The target was cytochrome c from Arcobacteraceae.

Target sequence: MKNLILIITIFVSSLFAESFSNNKADVAPVNNQLYIKECGSCHFPYQPGLLPAKAWNKMMVNLDNHFNSDASLNEANLQTLTKYLNDNSAEKNMQYKRSNRIVSSLGKNEIPDSISTTPYMIKKHKDIKKDLITQNEVKGLFNCMACHKTADKGIYGERDINIPNFGRWKN

Starting minibinder: SEFADENVSDDELIEAGRRVREQLEADNEDDDSPSDDLATDVGAAVNYLEMPDTGPEKRAAAREYLRQVLAAQ

Backbone model:
């Protein structure tokens, strides 16, 4: 199996001469000032490429109960930001590594409730001790910036991780 | 291999591609490694072939890519 997978990788690359996904960066950065203002007031404004459009749409119609908080928007902003999220959702950005991994981990009809509960994100964080996640400096997996110091730029690589009261990941 | 045949349906390519991607990711210790590129490409091809809104040129490219990858199994 391992040798067959390596042979397939070399063979396919030679035949097509280019990568299908063009895997350039982790996640596309946020580039919408209204989104930063409205969706970045309580937590950093998560990149739209971290969820599929169906998950964003489900979230946007339930903003009056957004994880037990009222994050309601006026109708004009709701429509504008829903379009922004749909145009930039994970499945629209498969050239970006984390968007690609998130979509690939989901079943065809699966609609995740949050970024941190996607199968990909669960897998990536399963080996982190729970007390490092629940500590006051972190509070939960929703707080990407507590460990991923460049998450606001869409950079989530393991070399850029510094966990409060632990240090670098996989030194 | 059975996946070189032009008569293989898109649903068959999607399911087989999904299985190959899952195996590639299970064998991968770190998604920053060079071996992730194939898993990423297979996943993208499956996604574009499955999406209703994929244009005909991208859909055909995804179909051909999956045929070639799966035929080498």
């Amino acid at each position: 199996m391992k040798n067959l997978i390596l042979i397939i990788t070399i063979f396919v690359s030679s035949l097509f001469a280019e990568s299908f996904s063009n895997n350039k960066a982790d996640v596309a950065p946020v580039n919408n000032q209204l989104y930063i203002k409205e969706c970045g007031s309580c937590h950093f404004p998560y990149q739209p490429g971290l969820l599929p459009a169906k998950a964003w749409n489900k979230m946007m119609v339930n903003l009056d109960n957004h994880f037990n908080s009222d994050a309601s928007l006026n109708e004009a902003n709701l429509q504008t930001l829903t379009k922004y999220l749909n145009d930039n959702s994970a499945e629209k950005n498969m050239q970006y590594k984390r968007s690609n991994r998130i979509v690939s981990s989901l079943g065809k009809n699966e609609i995740p409730d949050s970024i941190s509960t996607t199968p990909y994100m669960i897998k990536k964080h399963k080996d982190i001790k729970k007390d490092l996640i629940t500590q006051n400096e972190v509070k939960g997996l929703f707080n990407c910036m507590a460990c991923h110091k460049t998450a606001d730029k869409g950079i989530y690589g393991e070399r850029d991780i510094n966990i409060p009261n632990f240090g670098r990941w996989k030194n | 291999s059975e996946f070189a045949d032009e008569n293989v349906s898109d649903d068959e390519l999607i399911e087989a591609g999904r299985r190959v991607r899952e195996q590639l990711e299970a064998d991968n210790e770190d998604d920053d490694s060079p071996s992730d590129d194939l898993a990423t490409d297979v996943g993208a091809a499956v996604n574009y072939l499955e999406m209703p809104d994929t244009g005909p040129e991208k859909r055909a490219a995804a179909r051909e890519y999956l045929r070639q990858v799966l035929a080498a199994q």

All structures and effects on binding described here were computed, not measured, and reflect how a structure prediction judged the interface.

The first variant, N28G, removed the side chain from a binder loop residue that had no consistent contact with the target. The swap was predicted to leave affinity about as it was. The variant could not be placed on the target with confidence, so no contacts could be assigned to the glycine, and the starting sequence remained the working design.

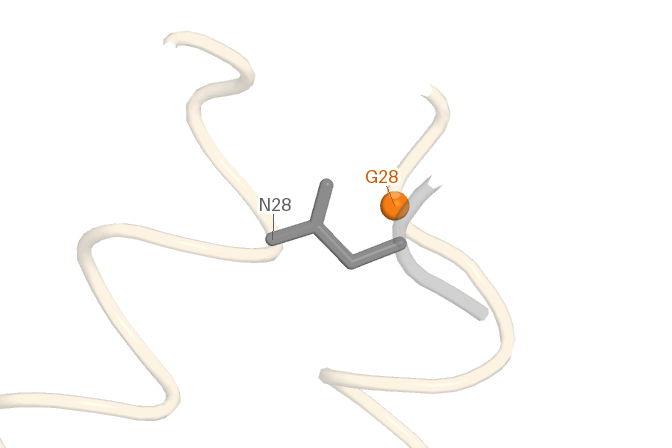
The N28G site, with no target residue near enough to draw; close-ups show the old side chain in gray, the new one in orange and any target residues in blue. Each close-up shows one of several predicted models, with close polar atoms joined by dashes; the description keeps to bonds found in a majority of the models.

V69L enlarged a residue in the binder's third helix that only grazed target V12. The computed call was that binding stayed flat, and the swap was not kept. The leucine found no lasting partner. Elsewhere, binder N47 gained a hydrogen bond to target S104 while binder D41 lost one to target S19, among other changes that may have offset one another.

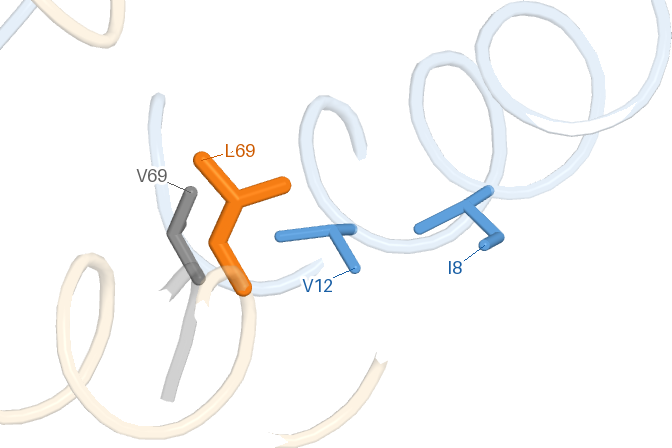
V69L, shown with target I8 and V12.

D36Q put a neutral amide in place of a second-helix aspartate that formed a salt bridge with target R101. On this prediction, binding would be much the same, so the aspartate stayed. The glutamine hydrogen-bonded to R101 through both side chain and backbone, which plausibly made up for the missing charge pair.

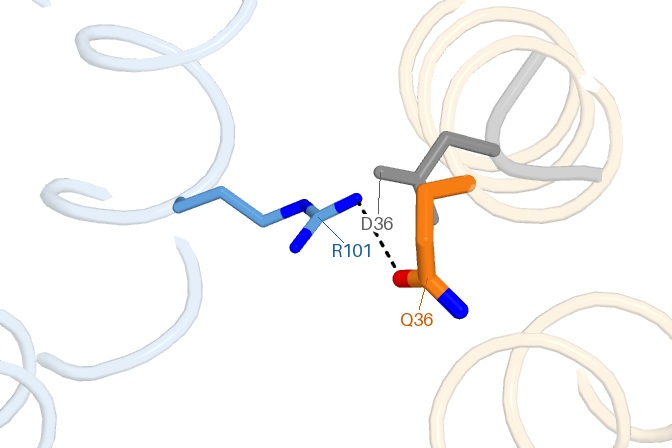
D36Q beside target R101.

E50W replaced a second-helix glutamate that lay against target K108. Predicted binding came out stronger than for the working design, and the swap was carried forward. The tryptophan rested on the same lysine, and its broad ring probably made a better partner for the hydrocarbon stretch of that side chain. Contacts also changed farther away, including a new hydrogen bond from binder N47 to target N100, so the benefit may not have been wholly local.

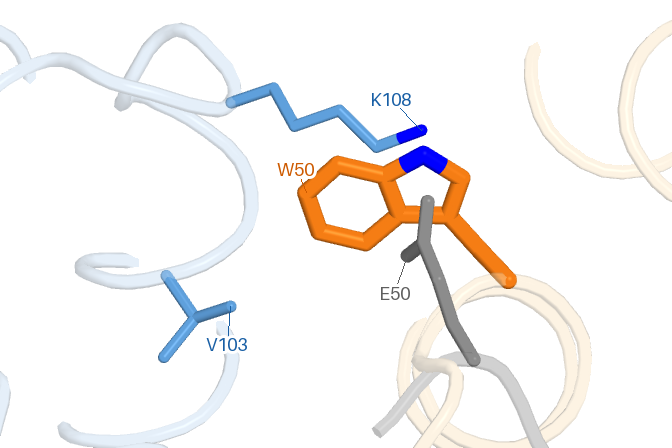
E50W with target V103 and K108.

In the design now bearing W50, A44L enlarged a small second-helix residue that touched target F20. The swap left modelled affinity essentially unchanged and was set aside. The leucine reached target M94 as well as F20, but binder R21 lost its hydrogen bond to target S104. There was apparently room for more bulk, though no net reward for it.

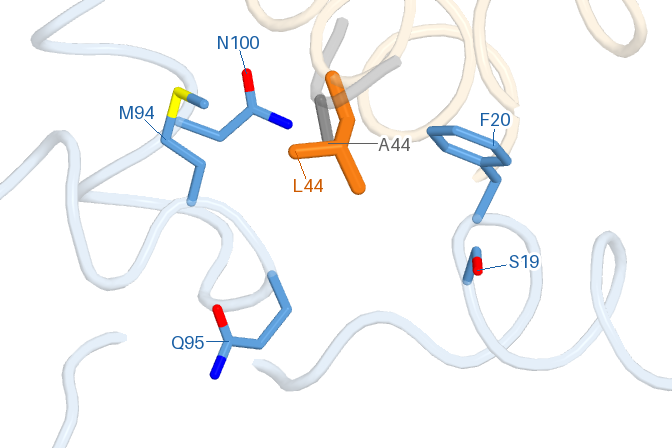
A44L among target S19, F20, M94, Q95 and N100.

N47R changed a second-helix asparagine that leaned on target M94 and hydrogen-bonded to target S104 and to both the side chain and backbone of target N100. Here the prediction was that binding fell sharply, and N47 was retained. No reliable bound structure emerged. A long, positive side chain may have been unable to fit where the compact amide had satisfied several close partners.

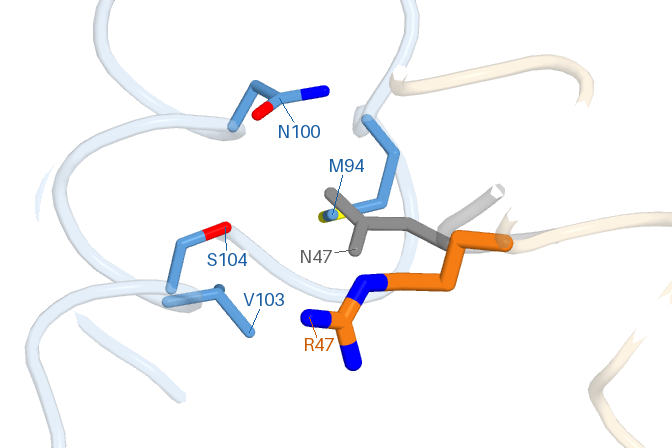
N47R with target M94, N100, V103 and S104.

T40Y placed an aromatic ring on the same helix, where threonine touched target K97, hydrogen-bonded to target R101 and made a backbone hydrogen bond with target N100. As modelled, the swap would make binding far weaker, and it was dropped. The variant's position on the target was uncertain, so crowding by the ring and loss of the threonine's bond to R101 were only plausible causes.

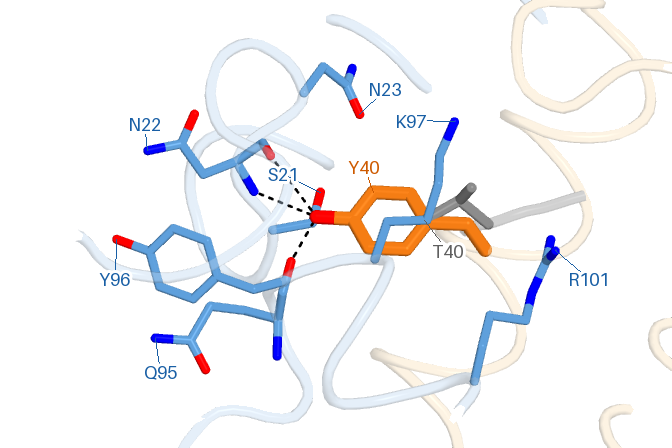
T40Y and nearby target residues, including N23, Y96, K97 and R101.

E25A trimmed a first-helix glutamate that formed a salt bridge with target R101. Computed binding came out weaker than for the working design, which kept its glutamate. The prediction gave no trustworthy arrangement of the complex, but alanine cannot pair with arginine, and the missing salt bridge was the simplest explanation.

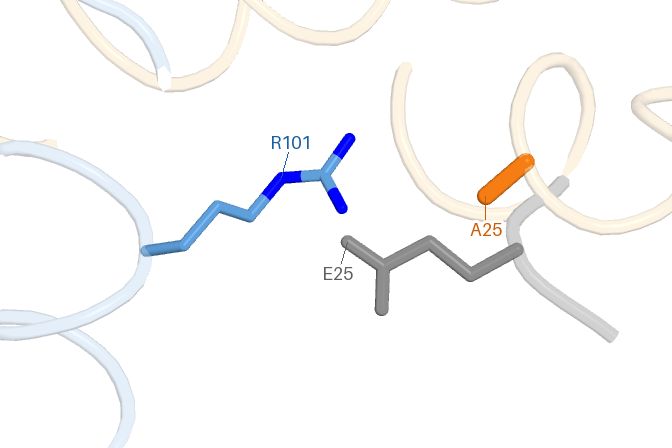
E25A next to target R101.

R21Y exchanged a first-helix arginine that hydrogen-bonded to target S104. The swap greatly improved predicted affinity and joined E50W in the working design. The tyrosine lay against target R101 and S104 and hydrogen-bonded to R101. The binder also shifted on the target: its E25 gained a salt bridge and a backbone hydrogen bond with target K123, and its D30 paired with target K170, while hydrogen bonds from binder N47 to target N100 and binder Y48 to target Q95 were lost. A neutral ring with a hydroxyl probably suited the surroundings of R101 better than another positive charge had.

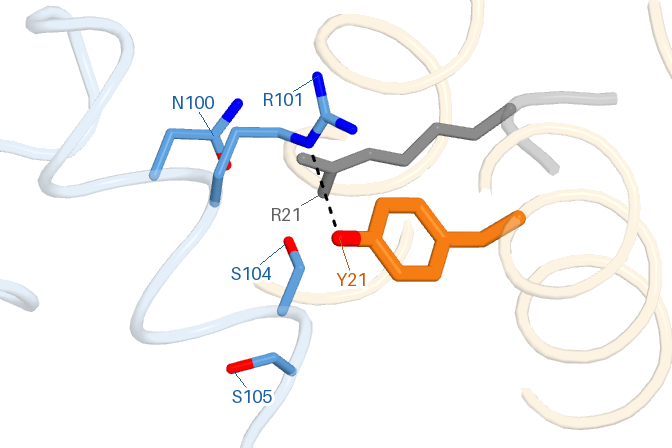
R21Y with target N100, R101, S104 and S105.

Y65R altered a third-helix tyrosine that had no persistent target contact in this working design. The computed call put binding down, and the swap was not adopted. The arginine likewise stayed clear of the target. Some distant contacts formed, but binder Y21 lost its hydrogen bond to target R101 and binder D30 its salt bridge with target K170. The effect seemed indirect, and the contacts did not reveal how it arose.

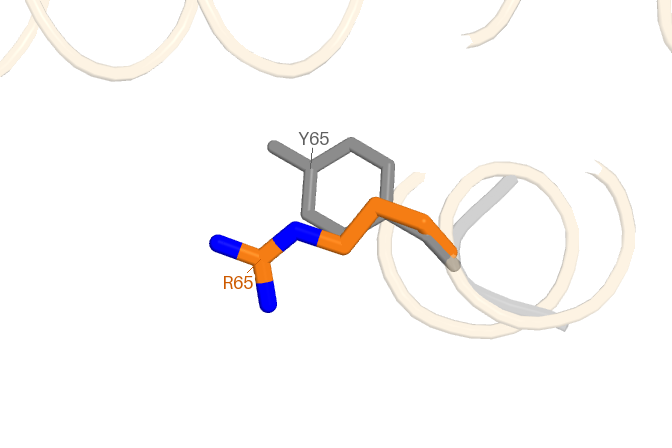
Y65R, with the old binder overlaid on the new pose and no target residue near enough to draw.

N47L substituted a nonpolar side chain of similar size for the asparagine, which at this stage touched target M94 and hydrogen-bonded to target S104. On this prediction, binding would be much weaker, so the asparagine stayed. The leucine contacted target M94, V103 and S104, but the hydrogen bond was gone and the binder moved. Taken with N47R, this suggested that the site needed compact size and hydrogen bonding together.

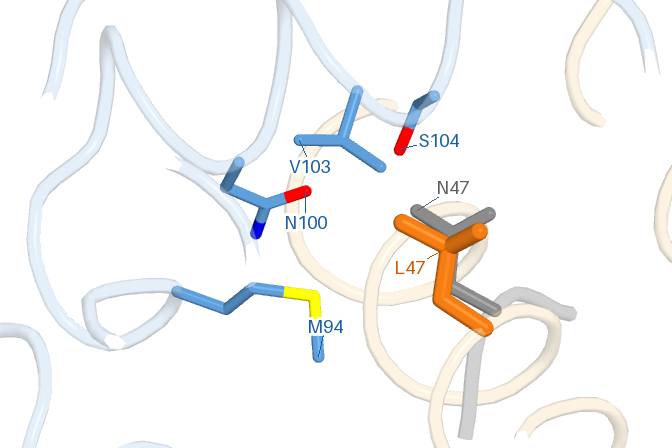
N47L among target M94, N100, V103 and S104.

D36N removed the charge from an aspartate that now formed salt bridges with both target K97 and R101, along with a backbone hydrogen bond to R101. Predicted binding came out far weaker than for the working design, and the variant was discarded. The asparagine kept the backbone bond and hydrogen-bonded to K97, but both salt bridges vanished, as did the hydrogen bond from binder Y21 to R101 and the pairing of binder D30 with target K170. Since the equally neutral D36Q had been tolerated, either the charge mattered more once it served two partners, or glutamine's longer reach compensated in a way that asparagine could not.

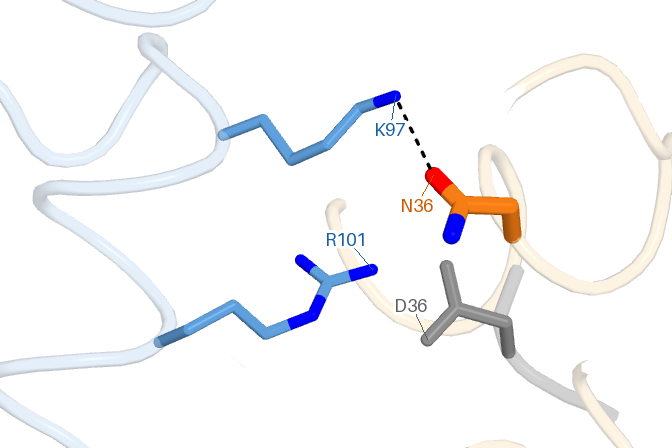
D36N with target K97 and R101.

Y48I replaced a second-helix tyrosine that rested on target M94. The swap weakened modelled affinity and was not kept. The isoleucine only brushed target F16, F20 and M94, so the shorter, branched side chain probably covered this nonpolar patch less well. Elsewhere, binder E29 gained a salt bridge with target K126 but also approached the like charge of target D127.

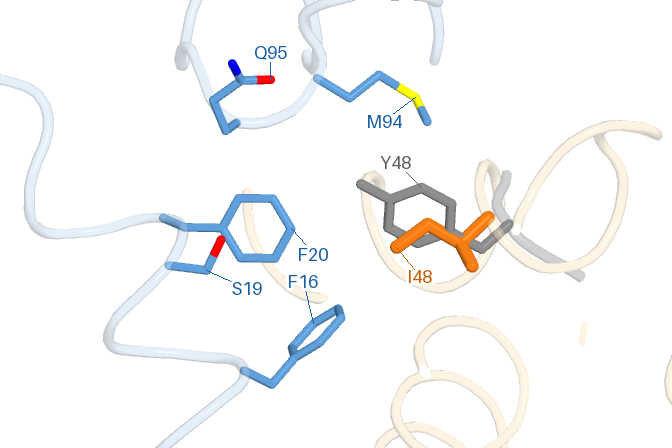
Y48I with target F16, S19, F20, M94 and Q95.

A72Q lengthened a residue near the end of the third helix that made no regular contact with the target. The prediction was for flat binding, and the working design stood. The glutamine found no partner either, as might be expected of a position outside the interface.

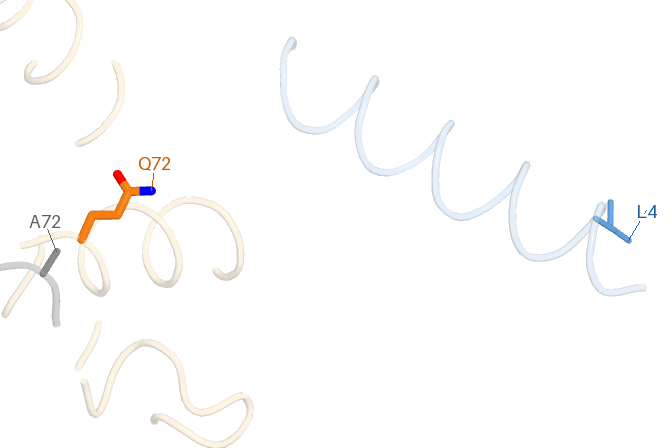
A72Q, shown with target L4.

A44G removed the methyl group from an alanine whose contact was by then a backbone hydrogen bond with target N100. As computed, the swap would make binding stronger, and it entered the working design. The glycine kept that bond, while binder G43 gained a backbone hydrogen bond with target S104 and binder N47 gained a bond to the backbone of N100. Binder E25 gave up its salt bridge with target K123. Although glycine usually costs a helix some stability, here it may have let the backbone settle closer to the target. Leucine had been tolerated before the binder shifted, so a simple lack of room was not a sure explanation.

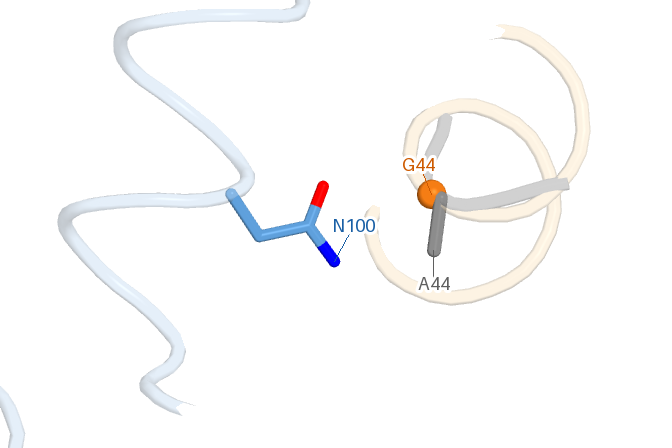
A44G beside target N100.

M51H changed a methionine in the loop after the second helix that lay against target E91 and M94. Binding was predicted to be far weaker than for the working design, so the methionine remained. The histidine touched E91 but no longer M94, and other losses included the backbone hydrogen bonds from binder G43 to target S104 and binder N28 to target K123. A stiffer, more polar ring was probably a poor substitute for a flexible, nonpolar chain against M94.

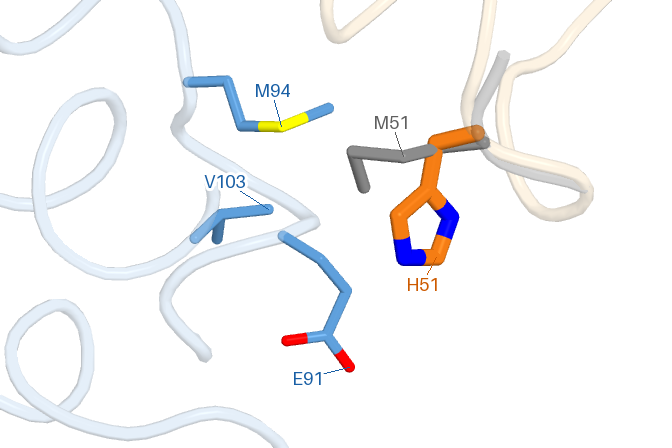
M51H with target E91, M94 and V103, the old binder overlaid on the new pose.

The best design overall was R21Y/A44G/E50W. It was predicted to bind far better than the starting minibinder, and its interface was modelled with confidence.

Final sequence: SEFADENVSDDELIEAGRRVYEQLEADNEDDDSPSDDLATDVGGAVNYLWMPDTGPEKRAAAREYLRQVLAAQ

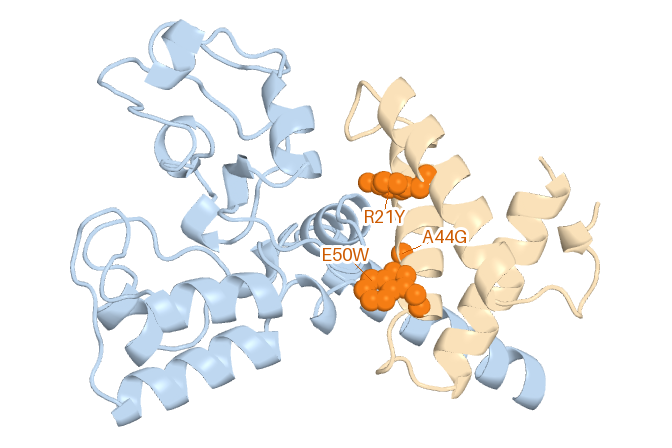
The whole final complex, with the target in pale blue, the binder in pale orange and the side chains that differ from the start as orange spheres.

Taken together, the predictions favored a binder that met the target's basic surface with acids and aromatic rings. Target R101 was the hub, engaged by binder Y21, E25, D36 and T40. Tyrosine did far better than arginine at binder position 21, and tryptophan did better than glutamate at position 50, against target K108. The binder's acidic loop, D30 to D32, added salt bridges to target K97, R98, K124, R159 and K170, although no swap tested it directly.

Along the binder's second helix, the predictions favored small residues able to hydrogen-bond with target N100, R101 and S104: threonine at 40, asparagine at 47, and glycine at 44, which bonded through its backbone, as did the neighboring G43. Beside these, binder Y48 and M51 supplied aromatic and flexible nonpolar cover for target M94.

The changes to avoid, on these predictions, were a bulky ring at binder position 40, a long cation or a nonpolar side chain at 47, alanine for the acid at 25, asparagine for the acid at 36, and swaps at 48 or 51 that loosened contact with target M94. The binder's third helix offered no predicted gain: positions 69 and 72 were indifferent to the swaps tried, and arginine at 65 was unfavorable even without touching the target.